# Substitutions in a nanobody against enoyl-CoA hydratase

The target is enoyl-CoA hydratase from leotiomyceta.

Target sequence: MSLQTAEQPNLIVSTTDDGIAILEMNRPRKRNALSQAFIDELTAALRHIDRTPTTFAVILTSSGPFSAGADLTELGALTTAEATRVGWLKDLDDAFSSFRKPILAAVRGFALGGGFELALMCDMIYASADARFGFPEITLGTLPGAGGTQRLTKTIGKQKAMELILTGTTTSATEMERLGVVNRVASSEEDVLEVAKTVARSIASFSAPAIGLAKQAVLAAETTTLKAGLEIERALYYSSFSLEDCREGVTAFKEKRKANVQHR

Starting nanobody (VHH), numbered sequentially: QVQLVESGGGMVQPGGSLRLSCAASGFDVRFYFMSWVRRAPGKGPEWVSDIIGIGDVIWYADSVKGRFTISRDNAKNTLYLQMNSLKPEDTALYYCARIDIFDPDGDIHWGQGTQVTVSS

In silico complex, binder last:
Amino acid sequence: MSLQTAEQPNLIVSTTDDGIAILEMNRPRKRNALSQAFIDELTAALRHIDRTPTTFAVILTSSGPFSAGADLTELGALTTAEATRVGWLKDLDDAFSSFRKPILAAVRGFALGGGFELALMCDMIYASADARFGFPEITLGTLPGAGGTQRLTKTIGKQKAMELILTGTTTSATEMERLGVVNRVASSEEDVLEVAKTVARSIASFSAPAIGLAKQAVLAAETTTLKAGLEIERALYYSSFSLEDCREGVTAFKEKRKANVQHR
Amino acid sequence: QVQLVESGGGMVQPGGSLRLSCAASGFDVRFYFMSWVRRAPGKGPEWVSDIIGIGDVIWYADSVKGRFTISRDNAKNTLYLQMNSLKPEDTALYYCARIDIFDPDGDIHWGQGTQVTVSS
Repeated sequence: MSLQTAEQPNLIVSTTDDGIAILEMNRPRKRNALSQAFIDELTAALRHIDRTPTTFAVILTSSGPFSAGADLTELGALTTAEATRVGWLKDLDDAFSSFRKPILAAVRGFALGGGFELALMCDMIYASADARFGFPEITLGTLPGAGGTQRLTKTIGKQKAMELILTGTTTSATEMERLGVVNRVASSEEDVLEVAKTVARSIASFSAPAIGLAKQAVLAAETTTLKAGLEIERALYYSSFSLEDCREGVTAFKEKRKANVQHR
Repeated sequence: QVQLVESGGGMVQPGGSLRLSCAASGFDVRFYFMSWVRRAPGKGPEWVSDIIGIGDVIWYADSVKGRFTISRDNAKNTLYLQMNSLKPEDTALYYCARIDIFDPDGDIHWGQGTQVTVSS
């Protein structure tokens, strides 16, 4: 994959004919390190896509490696008080947490530090066979600051997360698949972007409002006790009954035919 | 002062091999992202391979995967690129680069390059 020599946008946004938005991180010369300017572009794109009725899913991918991490020169210029006041990294987390449509990461090369955290903010992660993942922040005397200590631990458990974060070592895509972080590793003959597109298209074939309710229900498990989460699930489940797609889905099932999804 | 000096280029027939070297001074190669980048005639720079100095992360462009091997010798502060099964499309000026990912607005430090020409 070629490095860019002419002035190019930092984030390339495109949409397939069937409503899959592709967000391609495009600073491969700097290994897609996350500056505030780049974070602003990404959050603006997500905000726009969330409101676009003909876009059903998002794939976040890259030219070159997925991302080498956050821009620490901004960290060196910040005190604890100033970082708290401006909410550094919080804008990125808020944009992903509030996003109502499915986001899939298609990871090639490596996802390190803030780059791994960015992948963990996505709903699903697909990786090329040679991709590497890790949190090297401890080697710089700091820790993952955009949710890595939380999302990784909730996914793989304390003991494995502690080892990865405290040693700063990297892990293969295959091991991350075994640990449940990576949904599927693309074979050496597959393009990871095309693997992610296949999944995204399957999701986009279903009722968009139903997909949104299901995503909200899954995410509620991260922030509630089981009892509270079950109450939220119940409310979302009942609200799905008013969807036209729900009524059509039930009718089509009874009539042994394919449902006509209208995304309503 | 940071210096990178590439060597080992030359003319070779298709299917041949070359080993490029990059002697680094003014910093320790173990602690930086080190890279090989090439520029073919009429094209912009193309990334070839990375080695991350404190870990064992090595990554290759698809066009060279399986044919090229990046390595380093810490005692000599030197980066290497072993190029096997060379093709005419590998003809390029090959640069060694130090990339500071923690300063995305900062300069990439480059060597002067070493020419590789693959032709019959």

Every structure and binding effect here is computed, not measured.

## Trial 1: Glu35, Tyr50, Glu99, Glu104

The nanobody takes glutamate in place of Ser35 (CDR1), Ile99 and Pro104 (both CDR3), and tyrosine in place of Asp50 (CDR2). Its Ser35 hydrogen-bonds to target Arg31, with which Asp50 forms a salt bridge. Ile99 touches target Lys30, and Pro104 meets target Arg27 and Asp71.

The variant is predicted to bind worse, so the starting sequence remains the working design. No reliable pose emerges, though disturbing both polar partners of target Arg31 is a plausible cause.

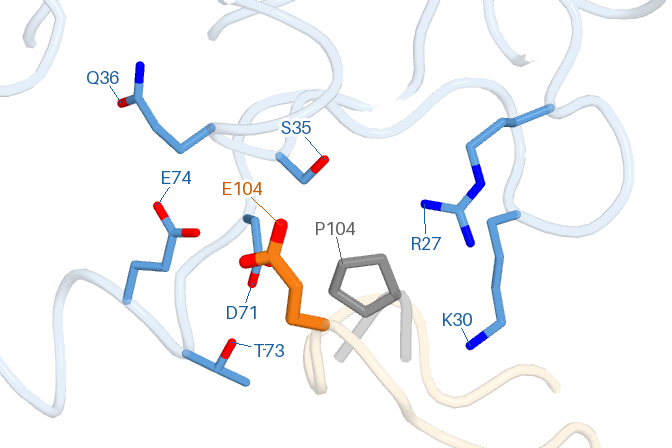
Glutamate (orange) in place of Pro104 (gray), overlaid on the earlier pose, with target Arg27, Lys30, Asp71 and neighbours in blue. Here and below, any dashes link polar atoms that lie close in one sampled model; the text goes by what most predictions agree on, which may be fewer bonds.

## Trial 2: His59, Tyr103, Tyr106, Gln108

Histidine goes in place of CDR2's Trp59, which lies against target Gly64, Pro65, Gly109 and Phe110. CDR3 gets tyrosine in place of Asp103 and Gly106, both by target Lys30, and glutamine in place of Ile108, which touches target Arg29.

The predicted effect is negative. The binder cannot be placed with confidence, but histidine may cover too little of the surface under the larger indole.

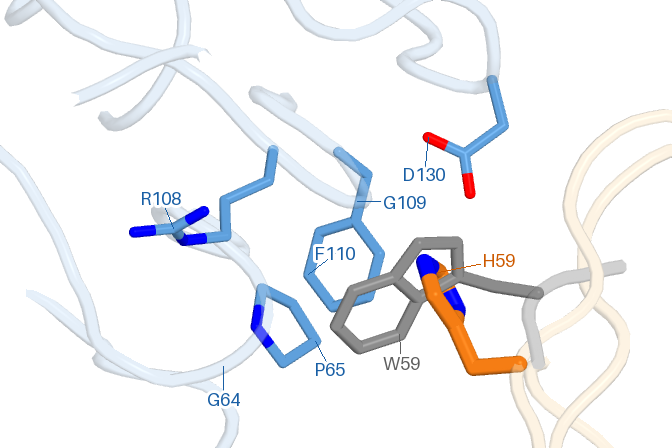
Histidine in place of Trp59, near target Gly64, Pro65, Gly109 and Phe110.

## Trial 3: Leu52, Tyr106

This trial puts leucine in place of Ile52 (CDR2) and tyrosine in place of Gly106. The originals only graze target Leu112 and Lys30, respectively.

This pair is predicted to bind worse. Its pose is uncertain, and such faint original contacts do not explain the loss.

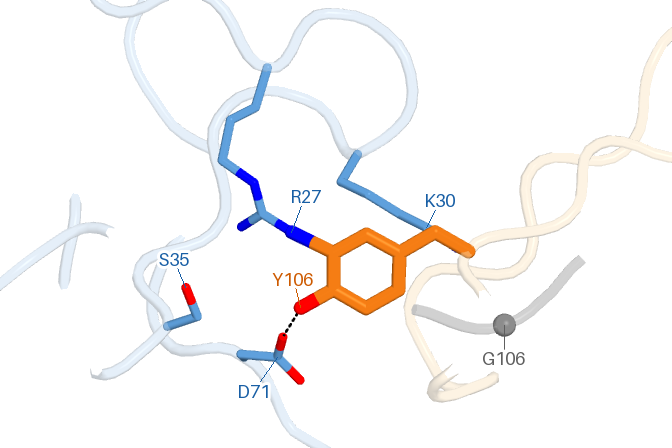
Tyrosine in place of Gly106, with target Arg27, Lys30, Ser35 and Asp71.

## Trial 4: Tyr35, Leu106

The binder gets tyrosine in place of its Ser35, a hydrogen-bond partner of target Arg31, and leucine in place of Gly106, which brushes target Lys30.

Predicted binding is worse, with no dependable pose. A ring may crowd the arginine, or CDR3 may miss glycine's flexibility.

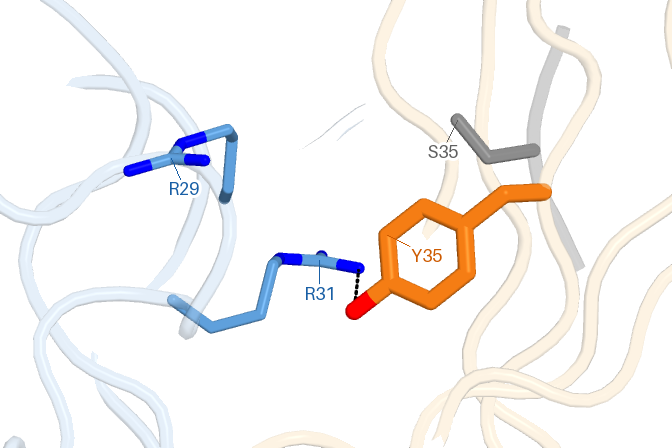
Tyrosine in place of binder Ser35, beside target Arg29 and Arg31.

## Trial 5: Ile33, Trp105

Isoleucine comes in place of CDR1's Phe33, which rests on target Arg31, Ala68 and Phe110. Tryptophan goes in place of CDR3's Asp105, which has no consistent partner.

The predicted effect is negative, and the geometry is unresolved. Lost ring packing could matter, as could removing an acid from a loop facing basic target residues.

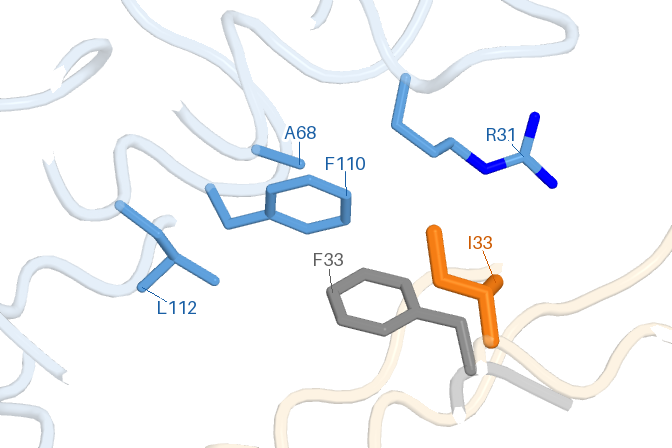
Isoleucine in place of Phe33, among target Arg31, Ala68, Phe110 and Leu112.

## Trial 6: Tyr33, Met101

Tyrosine in place of Phe33 adds a hydroxyl to the ring touching target Arg31, Ala68 and Phe110. Methionine in place of Ile101 changes a CDR3 residue that skims target Lys30, Ala33 and Ala68.

The result is predicted to bind worse. Without a trustworthy pose, contacts cannot say which substitution is responsible.

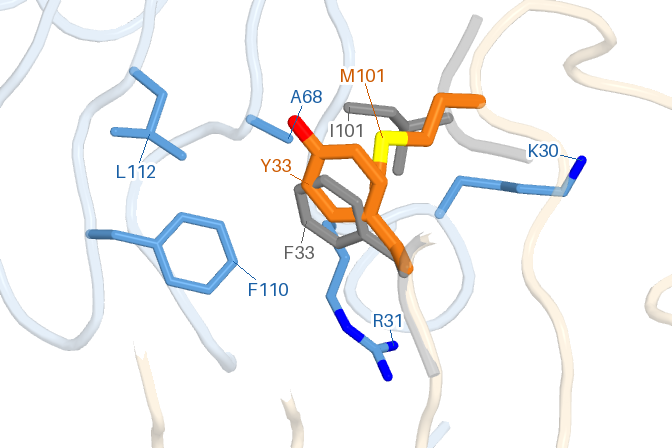
Methionine in place of Ile101 and tyrosine in place of Phe33, overlaid on the earlier pose near target Lys30, Arg31, Ala68 and Phe110.

## Trial 7: Gly33, Trp102

Glycine in place of Phe33 removes the ring beside target Arg31 altogether. Tryptophan goes in place of CDR3's Phe102, which touches target Leu72 and shares a backbone hydrogen bond with target Thr73.

The predicted effect is negative, with no settled pose. Glycine might loosen CDR1, or the indole might be too bulky at binder position 102.

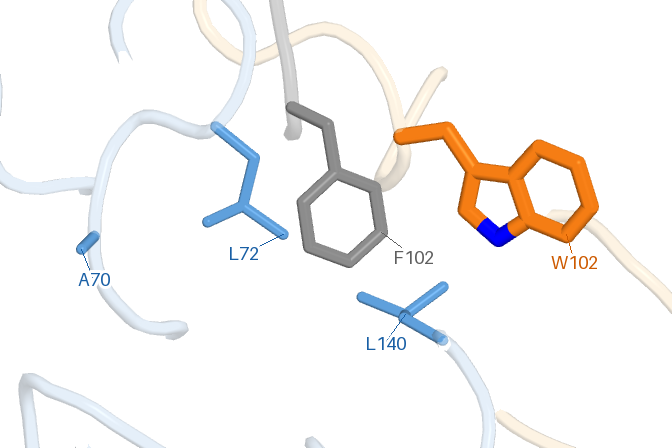
Tryptophan in place of Phe102, overlaid on the earlier pose near target Ala70, Leu72 and Leu140.

## Trial 8: Thr102, Asp104

CDR3 takes threonine in place of Phe102, which contacts target Leu72 and Thr73, and aspartate in place of Pro104, which leans on target Asp71 and makes a backbone hydrogen bond to target Arg27.

This variant is predicted to bind better and becomes the working design. Both new residues make backbone hydrogen bonds to target Lys30, and Thr102 sits against target Thr73. Binder Asp103 trades its bond to that lysine for a salt bridge with target Arg27, while Trp59 gains a hydrogen bond to target Asp130. Removing proline's constraint may let a more acidic loop settle against this basic patch, though neither substitution is tested alone.

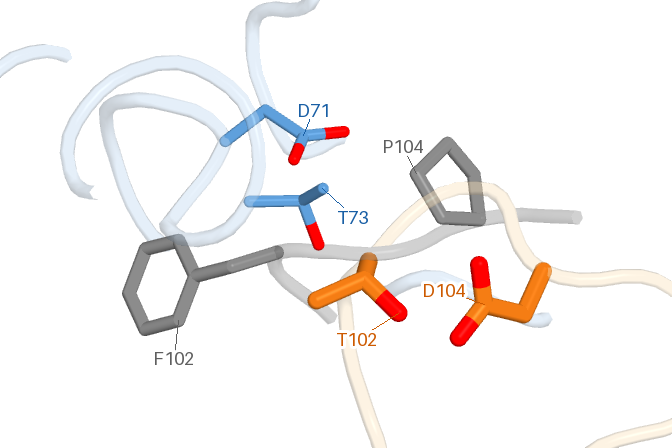
Threonine in place of Phe102 and aspartate in place of Pro104, with the old binder overlaid on the new pose near target Asp71 and Thr73.

## Trial 9: Leu57, Met59, Asn102, Pro103

CDR2 gets leucine in place of Val57, which contacts target Phe110, Arg132 and Thr170, and methionine in place of Trp59, which covers the patch around target Pro65. CDR3 gets asparagine in place of Thr102 and proline in place of Asp103, the partners of target Lys30 and Arg27.

Predicted binding is far worse, and the set is dropped. No convincing pose is found, but methionine cannot donate the indole's hydrogen bond and proline cannot form a salt bridge, which may both contribute.

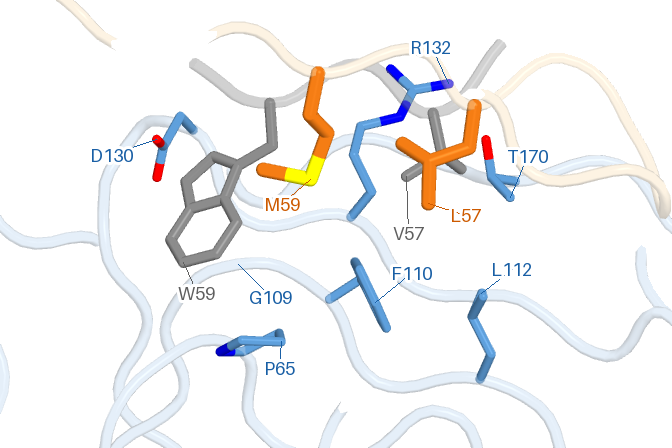
Methionine in place of Trp59 and leucine in place of Val57, near target Pro65, Phe110, Asp130 and Arg132.

## Trial 10: Asn50, Val99

Asparagine goes in place of Asp50, which is salt-bridged to target Arg31, and valine in place of Ile99, now only just reaching target Arg29 and Arg31.

The predicted effect is strongly negative, leaving no reliable pose. Asparagine keeps aspartate's shape without its charge, so the lost salt bridge is the likelier cause, although valine may share the blame.

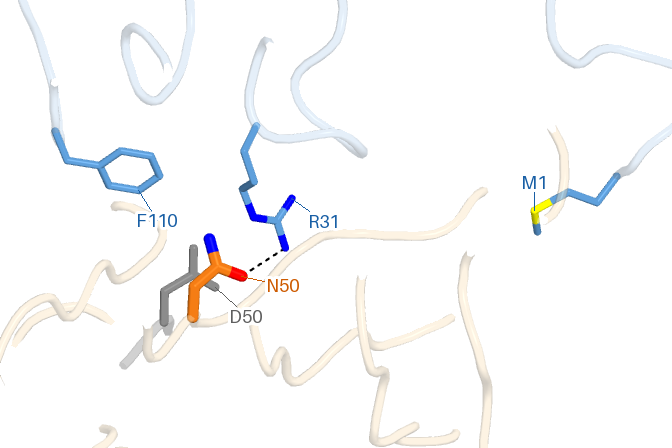
Asparagine in place of Asp50, with target Met1, Arg31 and Phe110.

## Trial 11: Phe59, Thr99, Asn104, Ala105

The substitutions are phenylalanine in place of Trp59, threonine in place of Ile99, asparagine in place of Asp104 and alanine in place of Asp105. Trp59 hydrogen-bonds to target Asp130 and Asp104 to target Lys30, while the other two brush target Arg29.

This combination is predicted to bind far worse. Its placement is uncertain, but losing the indole and two negative charges could weaken two separate patches.

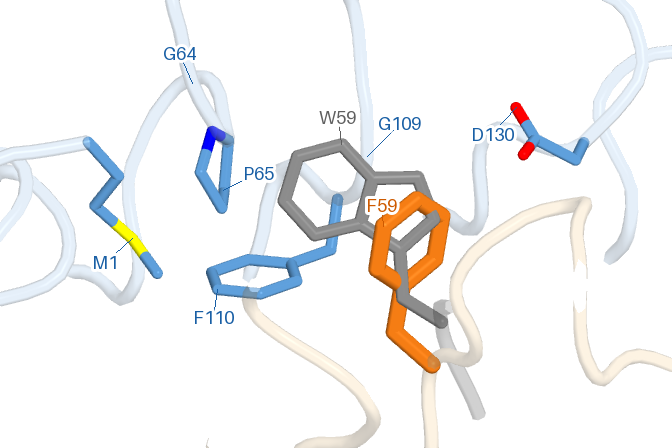
Phenylalanine in place of Trp59, near target Gly64, Pro65, Gly109 and Asp130.

## Trial 12: Gly50, Glu107

The binder takes glycine in place of Asp50 and glutamate in place of CDR3's Asp107. These aspartates form salt bridges with target Arg31 and Lys30, respectively.

The predicted effect is strongly negative, with no credible pose. Glutamate retains its charge, so suspicion again falls on losing Asp50.

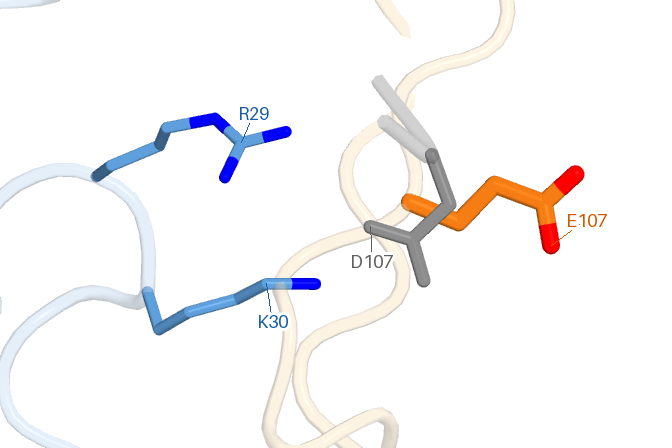
Glutamate in place of Asp107, overlaid on the earlier pose beside target Arg29 and Lys30.

## Trial 13: Glu100, Trp103, Glu106, Thr108

CDR3 receives glutamate in place of Asp100 and Gly106, tryptophan in place of Asp103, and threonine in place of Ile108. Asp100 has a backbone hydrogen bond to target Lys30, Asp103 pairs with target Arg27, Ile108 touches target Arg29, and Gly106 has no regular partner.

The variant is predicted to bind far better, and all four substitutions enter the working design. Trp103 lies against target Asn10, Arg27, Ser35, Ala37 and Phe38, with backbone hydrogen bonds to target Arg27 and Asp71. Glu100 keeps the backbone bond, Glu106 finds no lasting contact, and Thr108 merely grazes target Lys30. Binder Ile101 leaves that lysine, gaining packing on target Ala68 and a backbone bond with target Leu72.

The indole's broad packing probably outweighs the lost salt bridge, but the gain belongs to the whole set.

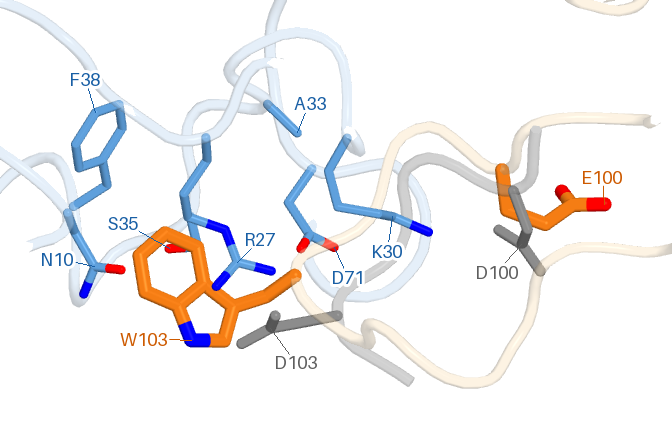
Tryptophan in place of Asp103 and glutamate in place of Asp100, with target Asn10, Arg27, Lys30, Phe38 and Asp71.

## Trial 14: Val33, Leu55

Valine goes in place of Phe33, now against target Ala68, Phe110 and Leu112. Leucine goes in place of CDR2's Gly55, which makes a backbone hydrogen bond to target Thr170.

The predicted effect is positive, and both are carried forward. Leu55 keeps that bond and adds packing on target Leu112 and Pro136, while Val33 hardly reaches target Arg31. The ring at position 33 is thus dispensable here, perhaps because leucine takes over the hydrophobic contact with target Leu112.

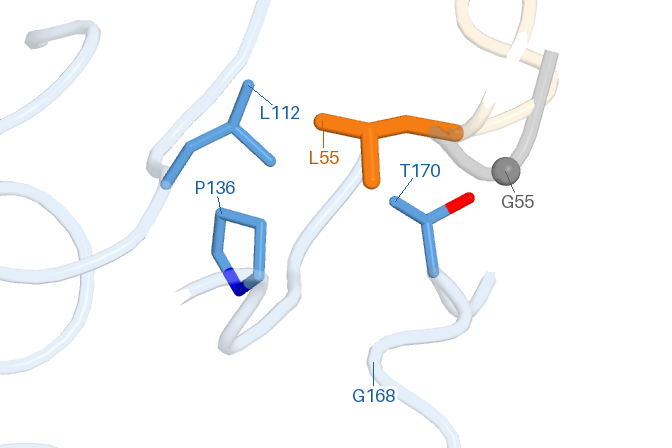
Leucine in place of Gly55, among target Leu112, Pro136, Gly168 and Thr170.

## Trial 15: Trp55, Gly103

This trial has tryptophan in place of Leu55, which contacts target Leu112, Pro136 and Thr170, and glycine in place of Trp103, which covers the surface around target Arg27 and Phe38.

Binding is predicted to be far worse, so neither is kept. Trp55 retains the packing and hydrogen-bonds to target Thr139 instead of Thr170. Gly103 makes backbone bonds to target Lys30 and Asp71 but replaces none of the indole's packing, the likeliest source of the loss. Binder Ser35 also loses its bond to target Arg31.

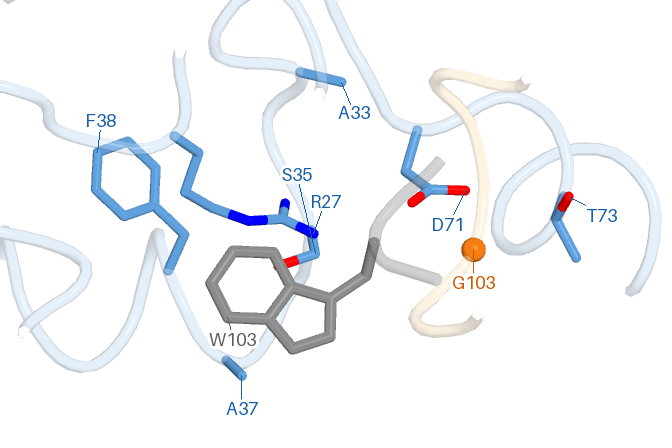
Glycine in place of Trp103, near target Arg27, Ser35, Ala37, Phe38 and Asp71.

## Trial 16: Thr35, Glu50, His54, Ser55

Threonine in place of binder Ser35 and glutamate in place of Asp50 alter both polar partners of target Arg31. CDR2 also gets histidine in place of Ile54, which skims target Thr139, and serine in place of Leu55, which rests on target Leu112 and Pro136.

The predicted effect is strongly negative, and no firm pose results. The arginine may need precisely sized partners, and serine probably gives up leucine's hydrophobic contact.

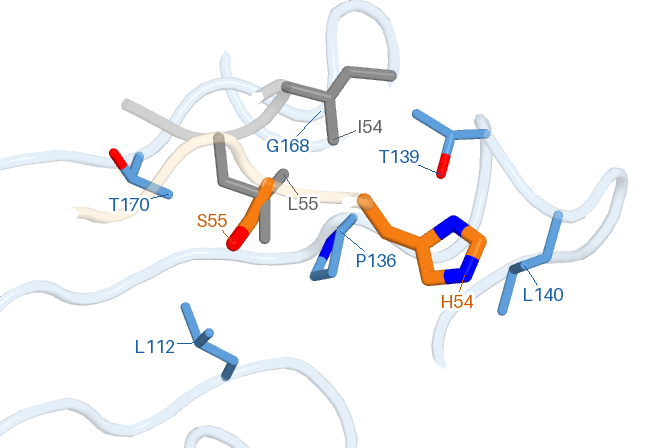
Serine in place of Leu55 and histidine in place of Ile54, near target Leu112, Pro136, Thr139 and Thr170.

## Trial 17: Asp99, Leu103, Val104, Glu105

CDR3 takes aspartate in place of Ile99, leucine in place of Trp103, valine in place of Asp104 and glutamate in place of Asp105. Ile99 touches target Lys30 and Arg31, and Trp103 covers the patch around target Phe38. Asp104 bonds to target Lys30, while Asp105 now pairs with target Arg27 and Arg29.

The variant is predicted to bind worse and is set aside. Asp99 gains salt bridges to target Lys30 and Arg31, and Val104 keeps the backbone bond. However, Leu103 misses target Asn10, Ala37 and Phe38, and Glu105 pairs only with target Arg27. The new charge pairs apparently cannot repay those losses.

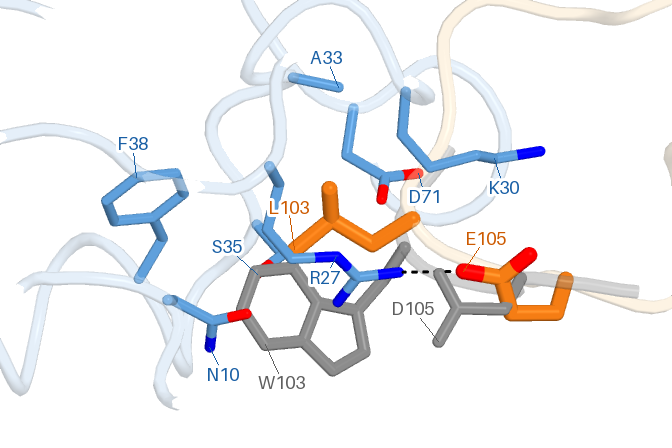
Leucine in place of Trp103 and glutamate in place of Asp105, with target Asn10, Arg27, Lys30 and Phe38.

## What this target wants

The best design overall comes from trial 14 and carries Val33, Leu55, Glu100, Thr102, Trp103, Asp104, Glu106 and Thr108. It is predicted to bind far better than the start, with moderate confidence in the modelled interface.

Final sequence: QVQLVESGGGMVQPGGSLRLSCAASGFDVRFYVMSWVRRAPGKGPEWVSDIIGILDVIWYADSVKGRFTISRDNAKNTLYLQMNSLKPEDTALYYCARIEITWDDEDTHWGQGTQVTVSS

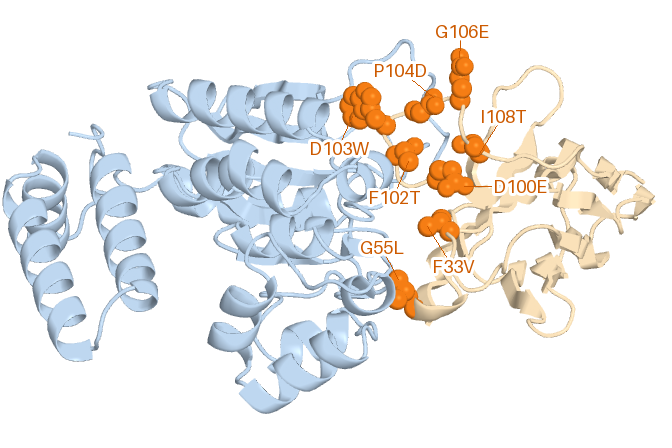
The final complex, with the target pale blue, the binder pale orange and side chains that differ from the start as orange spheres.

The predictions favor short polar and acidic partners for the target's basic loop. Binder Ser35 and Asp50 hold target Arg31, Asp105 pairs with target Arg27 and Arg29, and Asp107 pairs with target Lys30. CDR3 adds backbone hydrogen bonds to target Lys30, Asp71 and Leu72.

They also favor broad packing nearby: a large aromatic at binder position 103 reaching target Phe38, leucine at 55 against target Leu112 and Pro136, valine at 57 on target Phe110, and tryptophan at 59 over target Pro65. That tryptophan and framework Lys65 both engage target Asp130.

Since every trial combines substitutions, single-position rules remain inferences. With that caveat, the predictions argue against shrinking binder Trp59 or Trp103, replacing its Asp50, enlarging its Ser35, or adding salt bridges at the expense of aromatic packing.